# An antibody Fv against a tryptophan-rich protein from Nostoc

The site considered here mixes several kinds of chemistry across strands, loops and a short stretch of helix. Tryptophans and small nonpolar residues lie among basic side chains, amides and exposed peptide groups. A binder has to cover the nonpolar surface while supplying partners for the polar groups that it shields from water.

The target, which may be a single domain of the Nostoc tryptophan-rich protein, has this sequence: MTKKQKFPYLLGSKWTAQKKVDGWRHFQVVNRKNQGKWVYAEMVAACDPKVRFWINAKLLQDNSQWQAGWQTLQQIDELQQS

The starting Fv is: VH: DVKLVESGGGLVKPGGSLKLSCAASGFTFSDAFMSWVRQTPEKRLEWVAIIWSDGSGTYYSDSVKGRFTISRDNAKNTLYLQMSSLKSEDTAMYYCTRRDFDDDEDLYIAYWGQGTSVTVSS VL: DIQMTQSPASLSASVGETVTITCRASGNIYSSLAWYQQKQGKSPQLLVYNANTLADGVPSRFSGSGSGTQYSLKINSLQPEDFGSYYCQHNDLTSSTFGGGTKLEIK

A model of the two together, with the target as the first chain:
Amino acid sequence: MTKKQKFPYLLGSKWTAQKKVDGWRHFQVVNRKNQGKWVYAEMVAACDPKVRFWINAKLLQDNSQWQAGWQTLQQIDELQQS
Amino acid sequence: DVKLVESGGGLVKPGGSLKLSCAASGFTFSDAFMSWVRQTPEKRLEWVAIIWSDGSGTYYSDSVKGRFTISRDNAKNTLYLQMSSLKSEDTAMYYCTRRDFDDDEDLYIAYWGQGTSVTVSS
Amino acid sequence: DIQMTQSPASLSASVGETVTITCRASGNIYSSLAWYQQKQGKSPQLLVYNANTLADGVPSRFSGSGSGTQYSLKINSLQPEDFGSYYCQHNDLTSSTFGGGTKLEIK
Repeated sequence: MTKKQKFPYLLGSKWTAQKKVDGWRHFQVVNRKNQGKWVYAEMVAACDPKVRFWINAKLLQDNSQWQAGWQTLQQIDELQQS
Repeated sequence: DVKLVESGGGLVKPGGSLKLSCAASGFTFSDAFMSWVRQTPEKRLEWVAIIWSDGSGTYYSDSVKGRFTISRDNAKNTLYLQMSSLKSEDTAMYYCTRRDFDDDEDLYIAYWGQGTSVTVSS
Repeated sequence: DIQMTQSPASLSASVGETVTITCRASGNIYSSLAWYQQKQGKSPQLLVYNANTLADGVPSRFSGSGSGTQYSLKINSLQPEDFGSYYCQHNDLTSSTFGGGTKLEIK
């Protein structure tokens, strides 16, 4: 295990938006690209392939917006308690 | 009633080709994510290929990548698997499957067809 | 890639007994796990999805549990129709992984 890899296994990784994006919570990274010094991830909604967009992969590190894995409604609610 | 009926299996020599078909009925096919799953003679289940509802994404297991092509015709409610460069390891029962999402947006195989048998033998 | 290890590979039990089948994922799958039953000569059928939700028509003697990397299927009070093979599966949009299967036989 190397601590220097920021996005190990980014391609294929599964994510839960903490607030719905275009009506969906579960997303998967289906593509990646470098643009300059930045890494971008193409996110696709699990339930609707028409909902897809590119983001700077660094944003996936923001736990207030993204959590790893496809989490259940109960798991999301538990994470959002005050 | 959801029905998935596979066809096109048979006996073929190594290096040969086959095209499998799956006729779907009882649901809106163009909304469904579909896949092919095979069962080996040892009774192991192996995923083969995945296709998204609109055909915009296709994915293959490493064992078949470059040799098999999944496709769909949403106007005919039919899923296909074109198999080329067949090997003895491809001998299996091939199932057409419909993949569903639940209210938690979790993905699983909701329906399996009856299967079509493919035997690759000298 | 997530890999699924299912155990035991085979199991003998009598009608009325309780059995447990387990699956271990190589990484956290966040309860994204399904169980299938296959009776001799038939295609597989869904039993459980989302780790613990029974599919329509599945008897309540079946239950799924687990979180993280460890998941189980429990069958209480085995009936003659429960003998066959059982498979766990993890899915996503671009891949799928099955456990190796468990053959449940009448003792």

All structures and outcomes here come from computation, and none from an assay. Numbering is sequential along each chain and follows no antibody scheme. The prefixes H: and L: mark the binder's heavy and light chains, and unprefixed residues belong to the target. Each variant is compared with the baseline, the best design up to that point.

## CDR-H2 and the surface around Pro49

Phenylalanine in place of H:Trp52 is predicted to weaken binding greatly. The baseline indole lies against Val30, Val44 and Pro49, whereas the variant cannot be placed on the target with confidence. Phenylalanine is also aromatic, but its single ring probably covers too little of this nonpolar patch. The starting design remains the baseline.

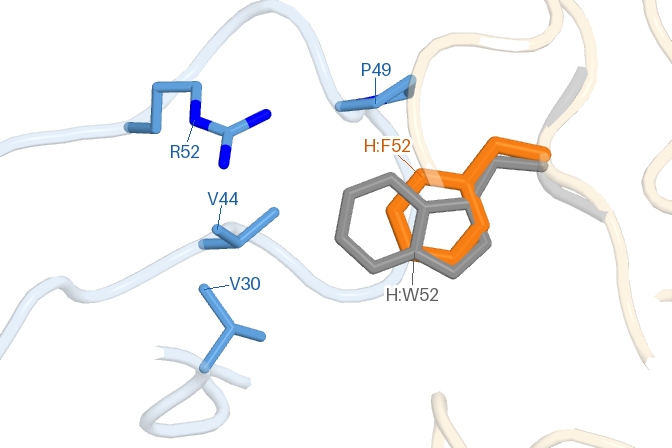
Phenylalanine in place of H:Trp52, laid onto the baseline pose near Val30, Val44, Pro49 and Arg52, with the old side chain gray, the new one orange and target residues blue. Dashes in these pictures mark polar contacts in a single prediction; the discussion ignores those that don't recur across predictions.

Serine in place of H:Asp54 is expected to leave affinity about the same. The aspartate touches Pro49 and forms a salt bridge with Lys50, while the serine makes no lasting contact with the target. The ion pair therefore seems to contribute little, as is common when water competes for both charges. The mutation is not kept.

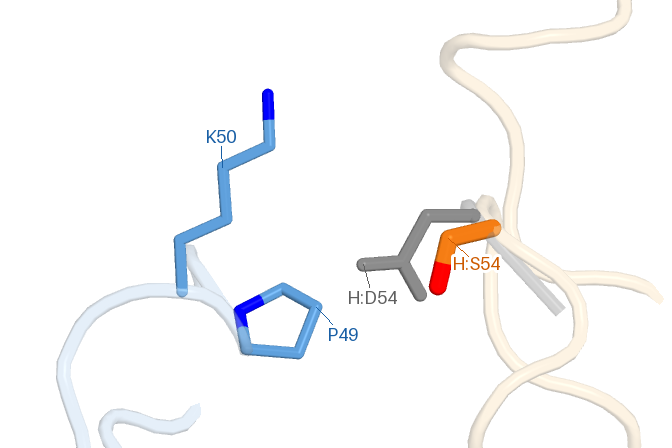
Serine in place of H:Asp54, shown with Pro49 and Lys50.

## CDR-L3 around Gln28

Histidine in place of L:Asp92 is predicted to diminish binding. The aspartate sits against Lys14, Gln28 and Trp70 and hydrogen-bonds to Gln28. No reliable complex emerges with histidine, so its contacts are unknown. A compact anion plausibly suits the neighborhood of a lysine better than a larger, mostly neutral ring does, and the aspartate stays.

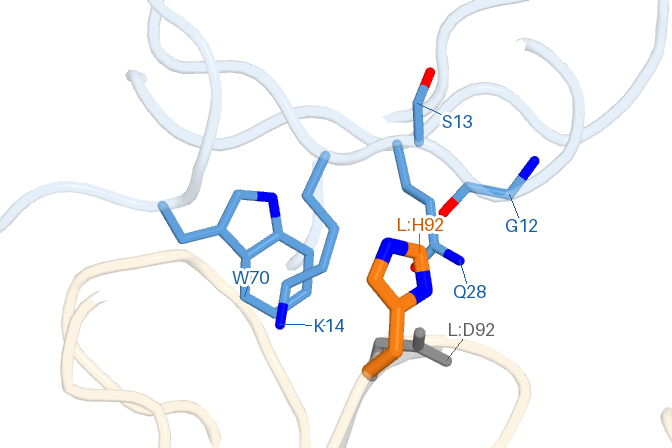
Histidine in place of L:Asp92, superimposed on the baseline pose beside Lys14, Gln28 and Trp70.

With phenylalanine in place of L:Leu93, affinity is expected to fall. The leucine fits among Gln28, Val44, Ala46 and Trp70, and its backbone hydrogen-bonds to Gln28. The variant's position on the target is uncertain. A rigid ring may fit poorly in the space that leucine occupies, even though both are hydrophobic. Leucine is retained.

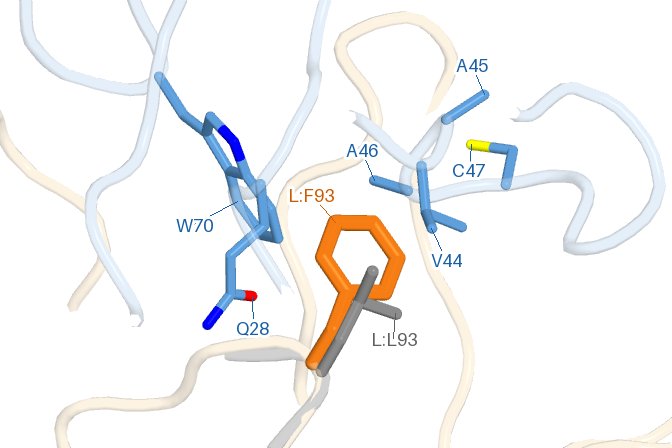
Phenylalanine in place of L:Leu93, overlaid on the baseline pose among Gln28, Val44, Ala46 and Trp70.

Methionine in place of L:Thr94 is predicted to weaken binding. The threonine hydrogen-bonds to Gln28, and the variant has no dependable bound arrangement. Methionine replaces a short, branched alcohol with a long, flexible chain, so either shape or polarity could be responsible. The baseline is unchanged.

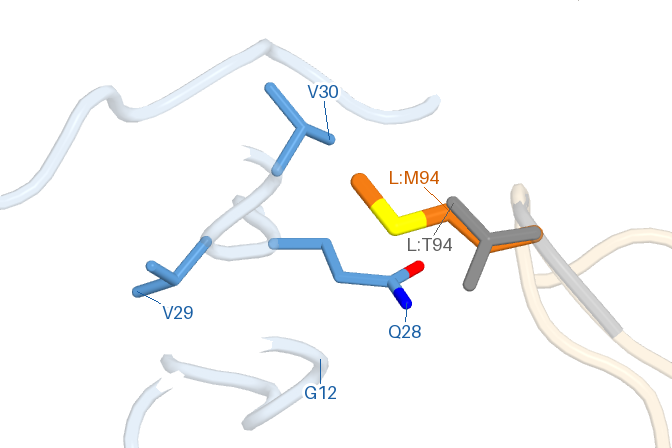
Methionine in place of L:Thr94, set on the baseline pose near Gln28, Val29 and Val30.

## CDR-H3 beside Cys47

Tyrosine in place of H:Phe101 is predicted to boost binding. The phenylalanine rests on Ala46 and Cys47, whereas the tyrosine keeps Cys47 and exchanges Ala46 for Trp24. Contact with the broad indole may explain the gain, since no hydrogen bond to the target appears for the added hydroxyl. The improvement comes even though L:Asp92 and L:Thr94 lose their hydrogen bonds to Gln28. This variant becomes the baseline.

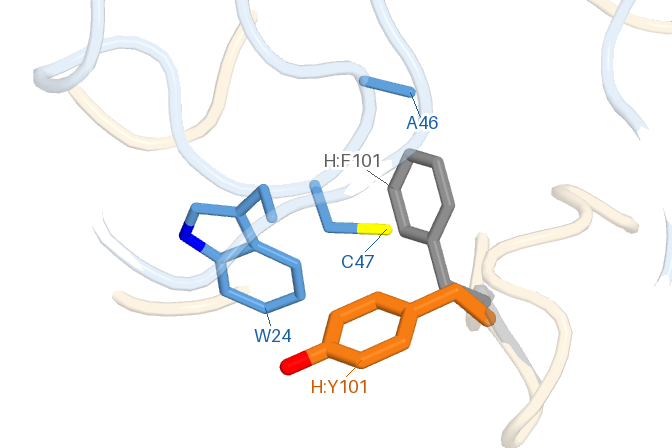
Tyrosine in place of H:Phe101, shown with Trp24, Ala46 and Cys47.

## The light-chain loops

Leucine in place of L:His90 is expected to reduce affinity sharply. The histidine hydrogen-bonds to Lys14, and the leucine variant finds no well-defined position on the target. An uncharged imidazole can accept a hydrogen bond from lysine, while a hydrocarbon side chain cannot and may leave the charge poorly solvated. Histidine is kept.

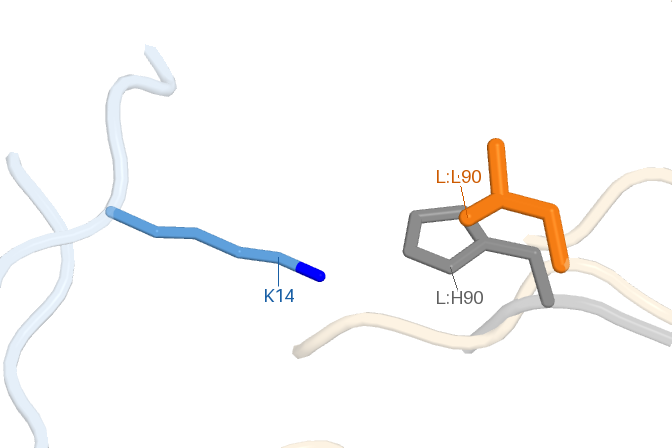
Leucine in place of L:His90, laid onto the baseline pose next to Lys14.

Serine in place of L:Thr94 is predicted to diminish binding substantially. In this baseline the threonine only grazes Gln28 and Val30, so the contacts do not explain the size of the loss, and the variant's own placement is unreliable. Serine preserves the hydroxyl but lacks the methyl branch. Together with the methionine result, this suggests that threonine's particular shape matters, perhaps by organizing the loop. Threonine stays.

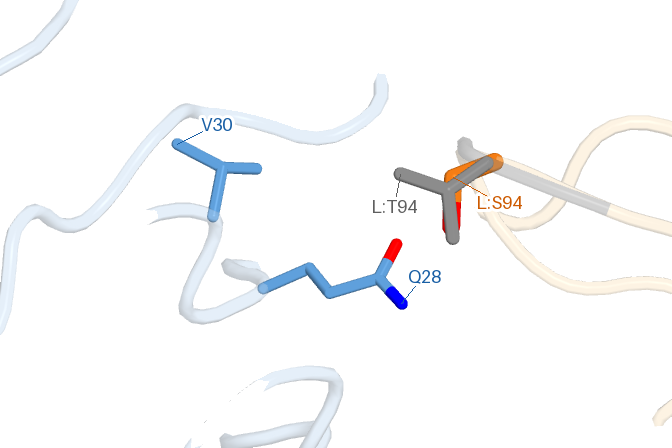
Serine in place of L:Thr94, superimposed on the baseline pose near Gln28 and Val30.

In CDR-L1, phenylalanine in place of L:Tyr30 is expected to enhance affinity. The tyrosine lies on Ala68 and Gly69, and the phenylalanine extends this contact to Trp70, Gln71 and Gln75. Without a hydroxyl to solvate, the ring may settle more closely against the target. Elsewhere, L:Asp92 and L:Thr94 regain their hydrogen bonds to Gln28, while L:Asn91 loses its backbone bond to Lys14. The mutation joins H:Tyr101 in the baseline.

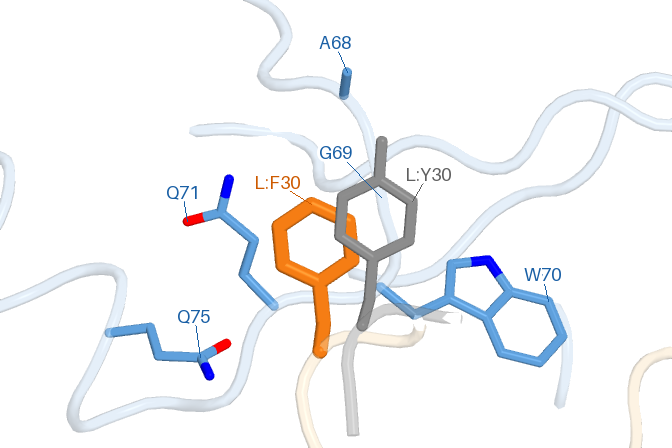
Phenylalanine in place of L:Tyr30, shown with Ala68, Gly69, Trp70, Gln71 and Gln75.

On this baseline, phenylalanine in place of L:Leu93 is predicted to weaken binding severely. The leucine now contacts Gln28, Val44 and Ala46 and retains its backbone bond to Gln28. Once more, the ring yields no trustworthy complex. A loss in both backgrounds suggests a poor local fit that the gains elsewhere do not relieve, and the mutation is discarded.

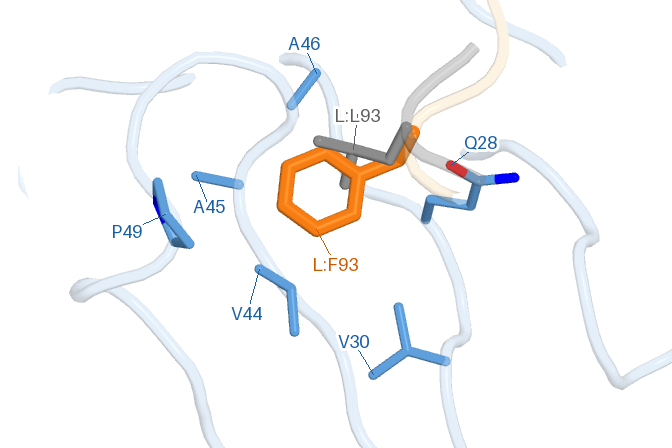
Phenylalanine in place of L:Leu93, shown with Gln28, Val30, Val44, Ala46 and Pro49.

## CDR-H3 and CDR-L3 around His26 and Trp70

Histidine in place of H:Asp106 is predicted to strengthen binding. The aspartate only brushes His26 and Trp70. The histidine rests against Trp70 and hydrogen-bonds to its backbone. Imidazole offers both a flat face and a hydrogen-bond donor, which probably suits this spot better than a carboxylate does. The mutation is carried forward with H:Tyr101 and L:Phe30.

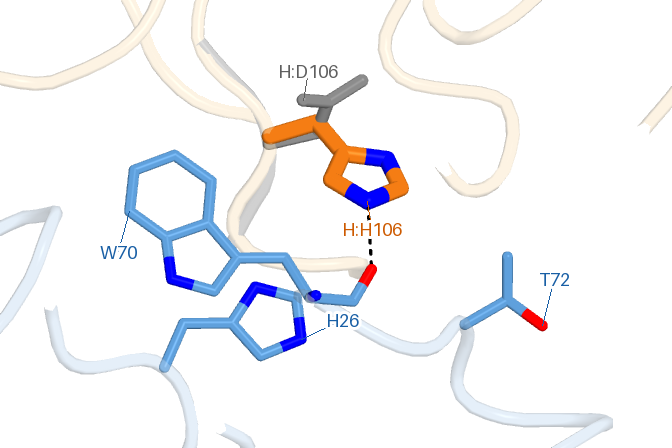
Histidine in place of H:Asp106, shown with His26, Trp70 and Thr72.

Isoleucine in place of L:Leu93 is expected to reduce affinity greatly. The leucine still packs against Gln28, Val44 and Ala46, with its backbone bonded to Gln28, whereas the isoleucine variant cannot be positioned reliably. The two residues have the same volume, but isoleucine branches closer to the backbone. Since phenylalanine also fares poorly, the site appears to select for shape as well as hydrophobicity. Leucine remains.

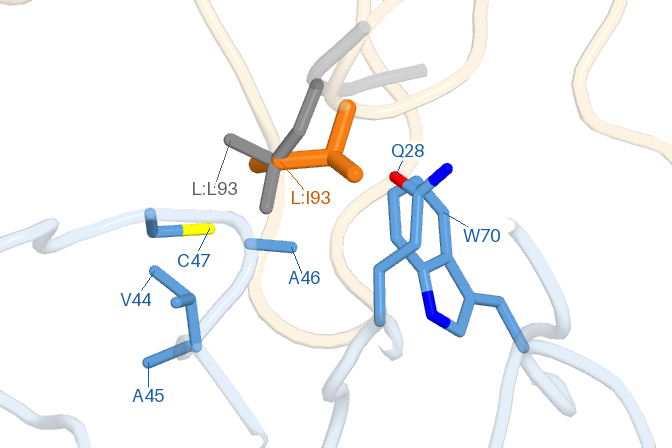
Isoleucine in place of L:Leu93, overlaid on the baseline pose among Gln28, Val44, Ala46 and Trp70.

Aspartate in place of H:Glu105 brings a large predicted loss of binding. The glutamate lies along Trp24, Arg25, His26 and Cys47, hydrogen-bonds to the backbone of Arg25 and His26, and forms a salt bridge with Arg25. Its own backbone also bonds to His26. The variant's binding mode is unresolved. Aspartate keeps the charge but is one methylene shorter, and it probably cannot reach the same partners. Glutamate is retained.

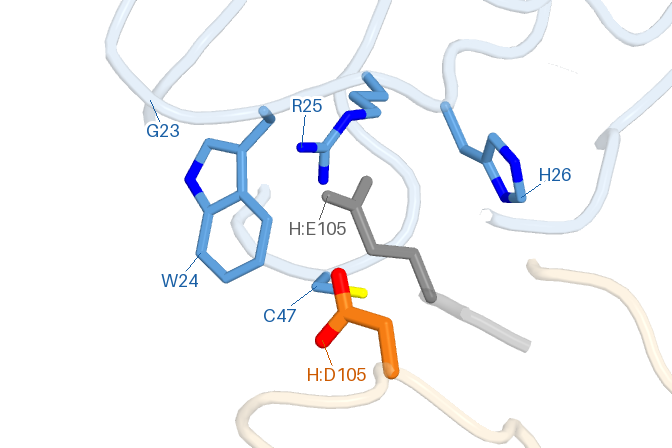
Aspartate in place of H:Glu105, set on the baseline pose beside Trp24, Arg25, His26 and Cys47.

Lysine in place of H:Asp104 is predicted to diminish binding markedly. Both residues touch Thr72 and bond to His26 through their backbone, but lysine loses the hydrogen bond to the backbone of Leu73. The carboxylate likely accepts that bond from a peptide NH in the helix, which an ammonium group cannot do. Reversing the charge on a basic surface may add to the penalty. The baseline stands.

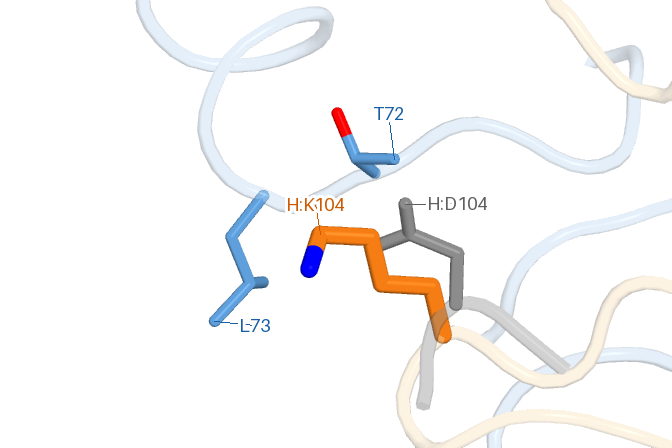
Lysine in place of H:Asp104, shown with Thr72 and Leu73.

With tyrosine in place of L:Asp92, affinity is expected to drop steeply. The aspartate now forms a salt bridge with Lys14, besides bonding to Gln28 and touching Trp70. No convincing complex is obtained with tyrosine. Like histidine, it adds a ring and removes the negative charge, so crowding and lost electrostatic attraction cannot be told apart. Aspartate is kept.

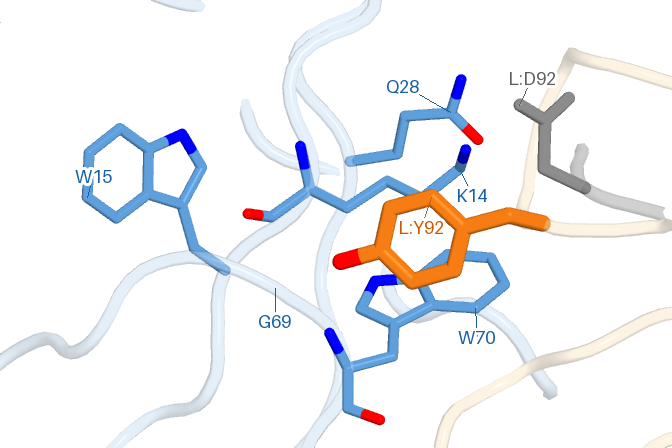
Tyrosine in place of L:Asp92, laid onto the baseline pose near Lys14, Gln28 and Trp70.

## The assembled interface

The best design carries tyrosine in place of H:Phe101, histidine in place of H:Asp106 and phenylalanine in place of L:Tyr30. It is predicted to bind much more strongly than the starting Fv, and its interface is modelled with confidence.

Its sequence is: VH: DVKLVESGGGLVKPGGSLKLSCAASGFTFSDAFMSWVRQTPEKRLEWVAIIWSDGSGTYYSDSVKGRFTISRDNAKNTLYLQMSSLKSEDTAMYYCTRRDYDDDEHLYIAYWGQGTSVTVSS VL: DIQMTQSPASLSASVGETVTITCRASGNIFSSLAWYQQKQGKSPQLLVYNANTLADGVPSRFSGSGSGTQYSLKINSLQPEDFGSYYCQHNDLTSSTFGGGTKLEIK

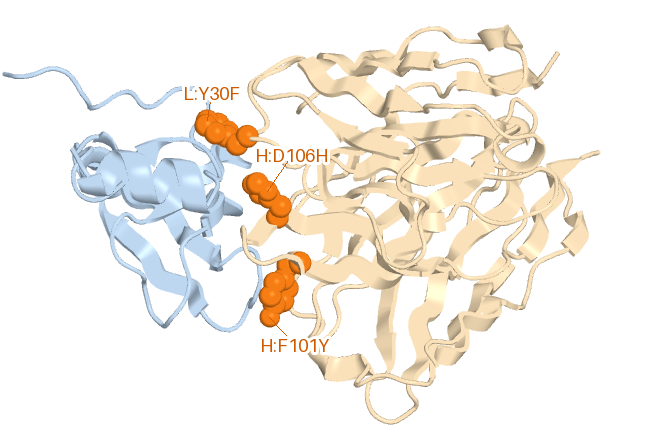
The whole final complex, with the target pale blue, the binder pale orange and the side chains that differ from the start as orange spheres.

## What the target asks of a binder

The predictions favor closely fitted nonpolar side chains near Val44: the broad indole of H:Trp52 across Val30, Val44 and Pro49, and L:Leu93 against Gln28, Val44 and Ala46. They also favor rings beside the target's tryptophans, with H:Tyr101 at Trp24, and H:His106 and L:Phe30 at Trp70.

The polar positions appear to need specific lengths and shapes. H:Glu105 reaches Arg25 and the neighboring backbone, and H:Asp104 meets the backbone of Leu73. In CDR-L3, L:His90 and L:Asp92 partner Lys14, while L:Asp92 and L:Thr94 bond to Gln28. The salt bridge from H:Asp54 to Lys50 seems dispensable.

The predictions disfavor added bulk at L:Asp92, L:Leu93 or L:Thr94, a nonpolar replacement for L:His90, and a positive charge at H:Asp104. Even conservative exchanges at H:Trp52, H:Glu105, L:Leu93 and L:Thr94 are expected to reduce affinity greatly, so chemical similarity alone is a poor guide at these positions.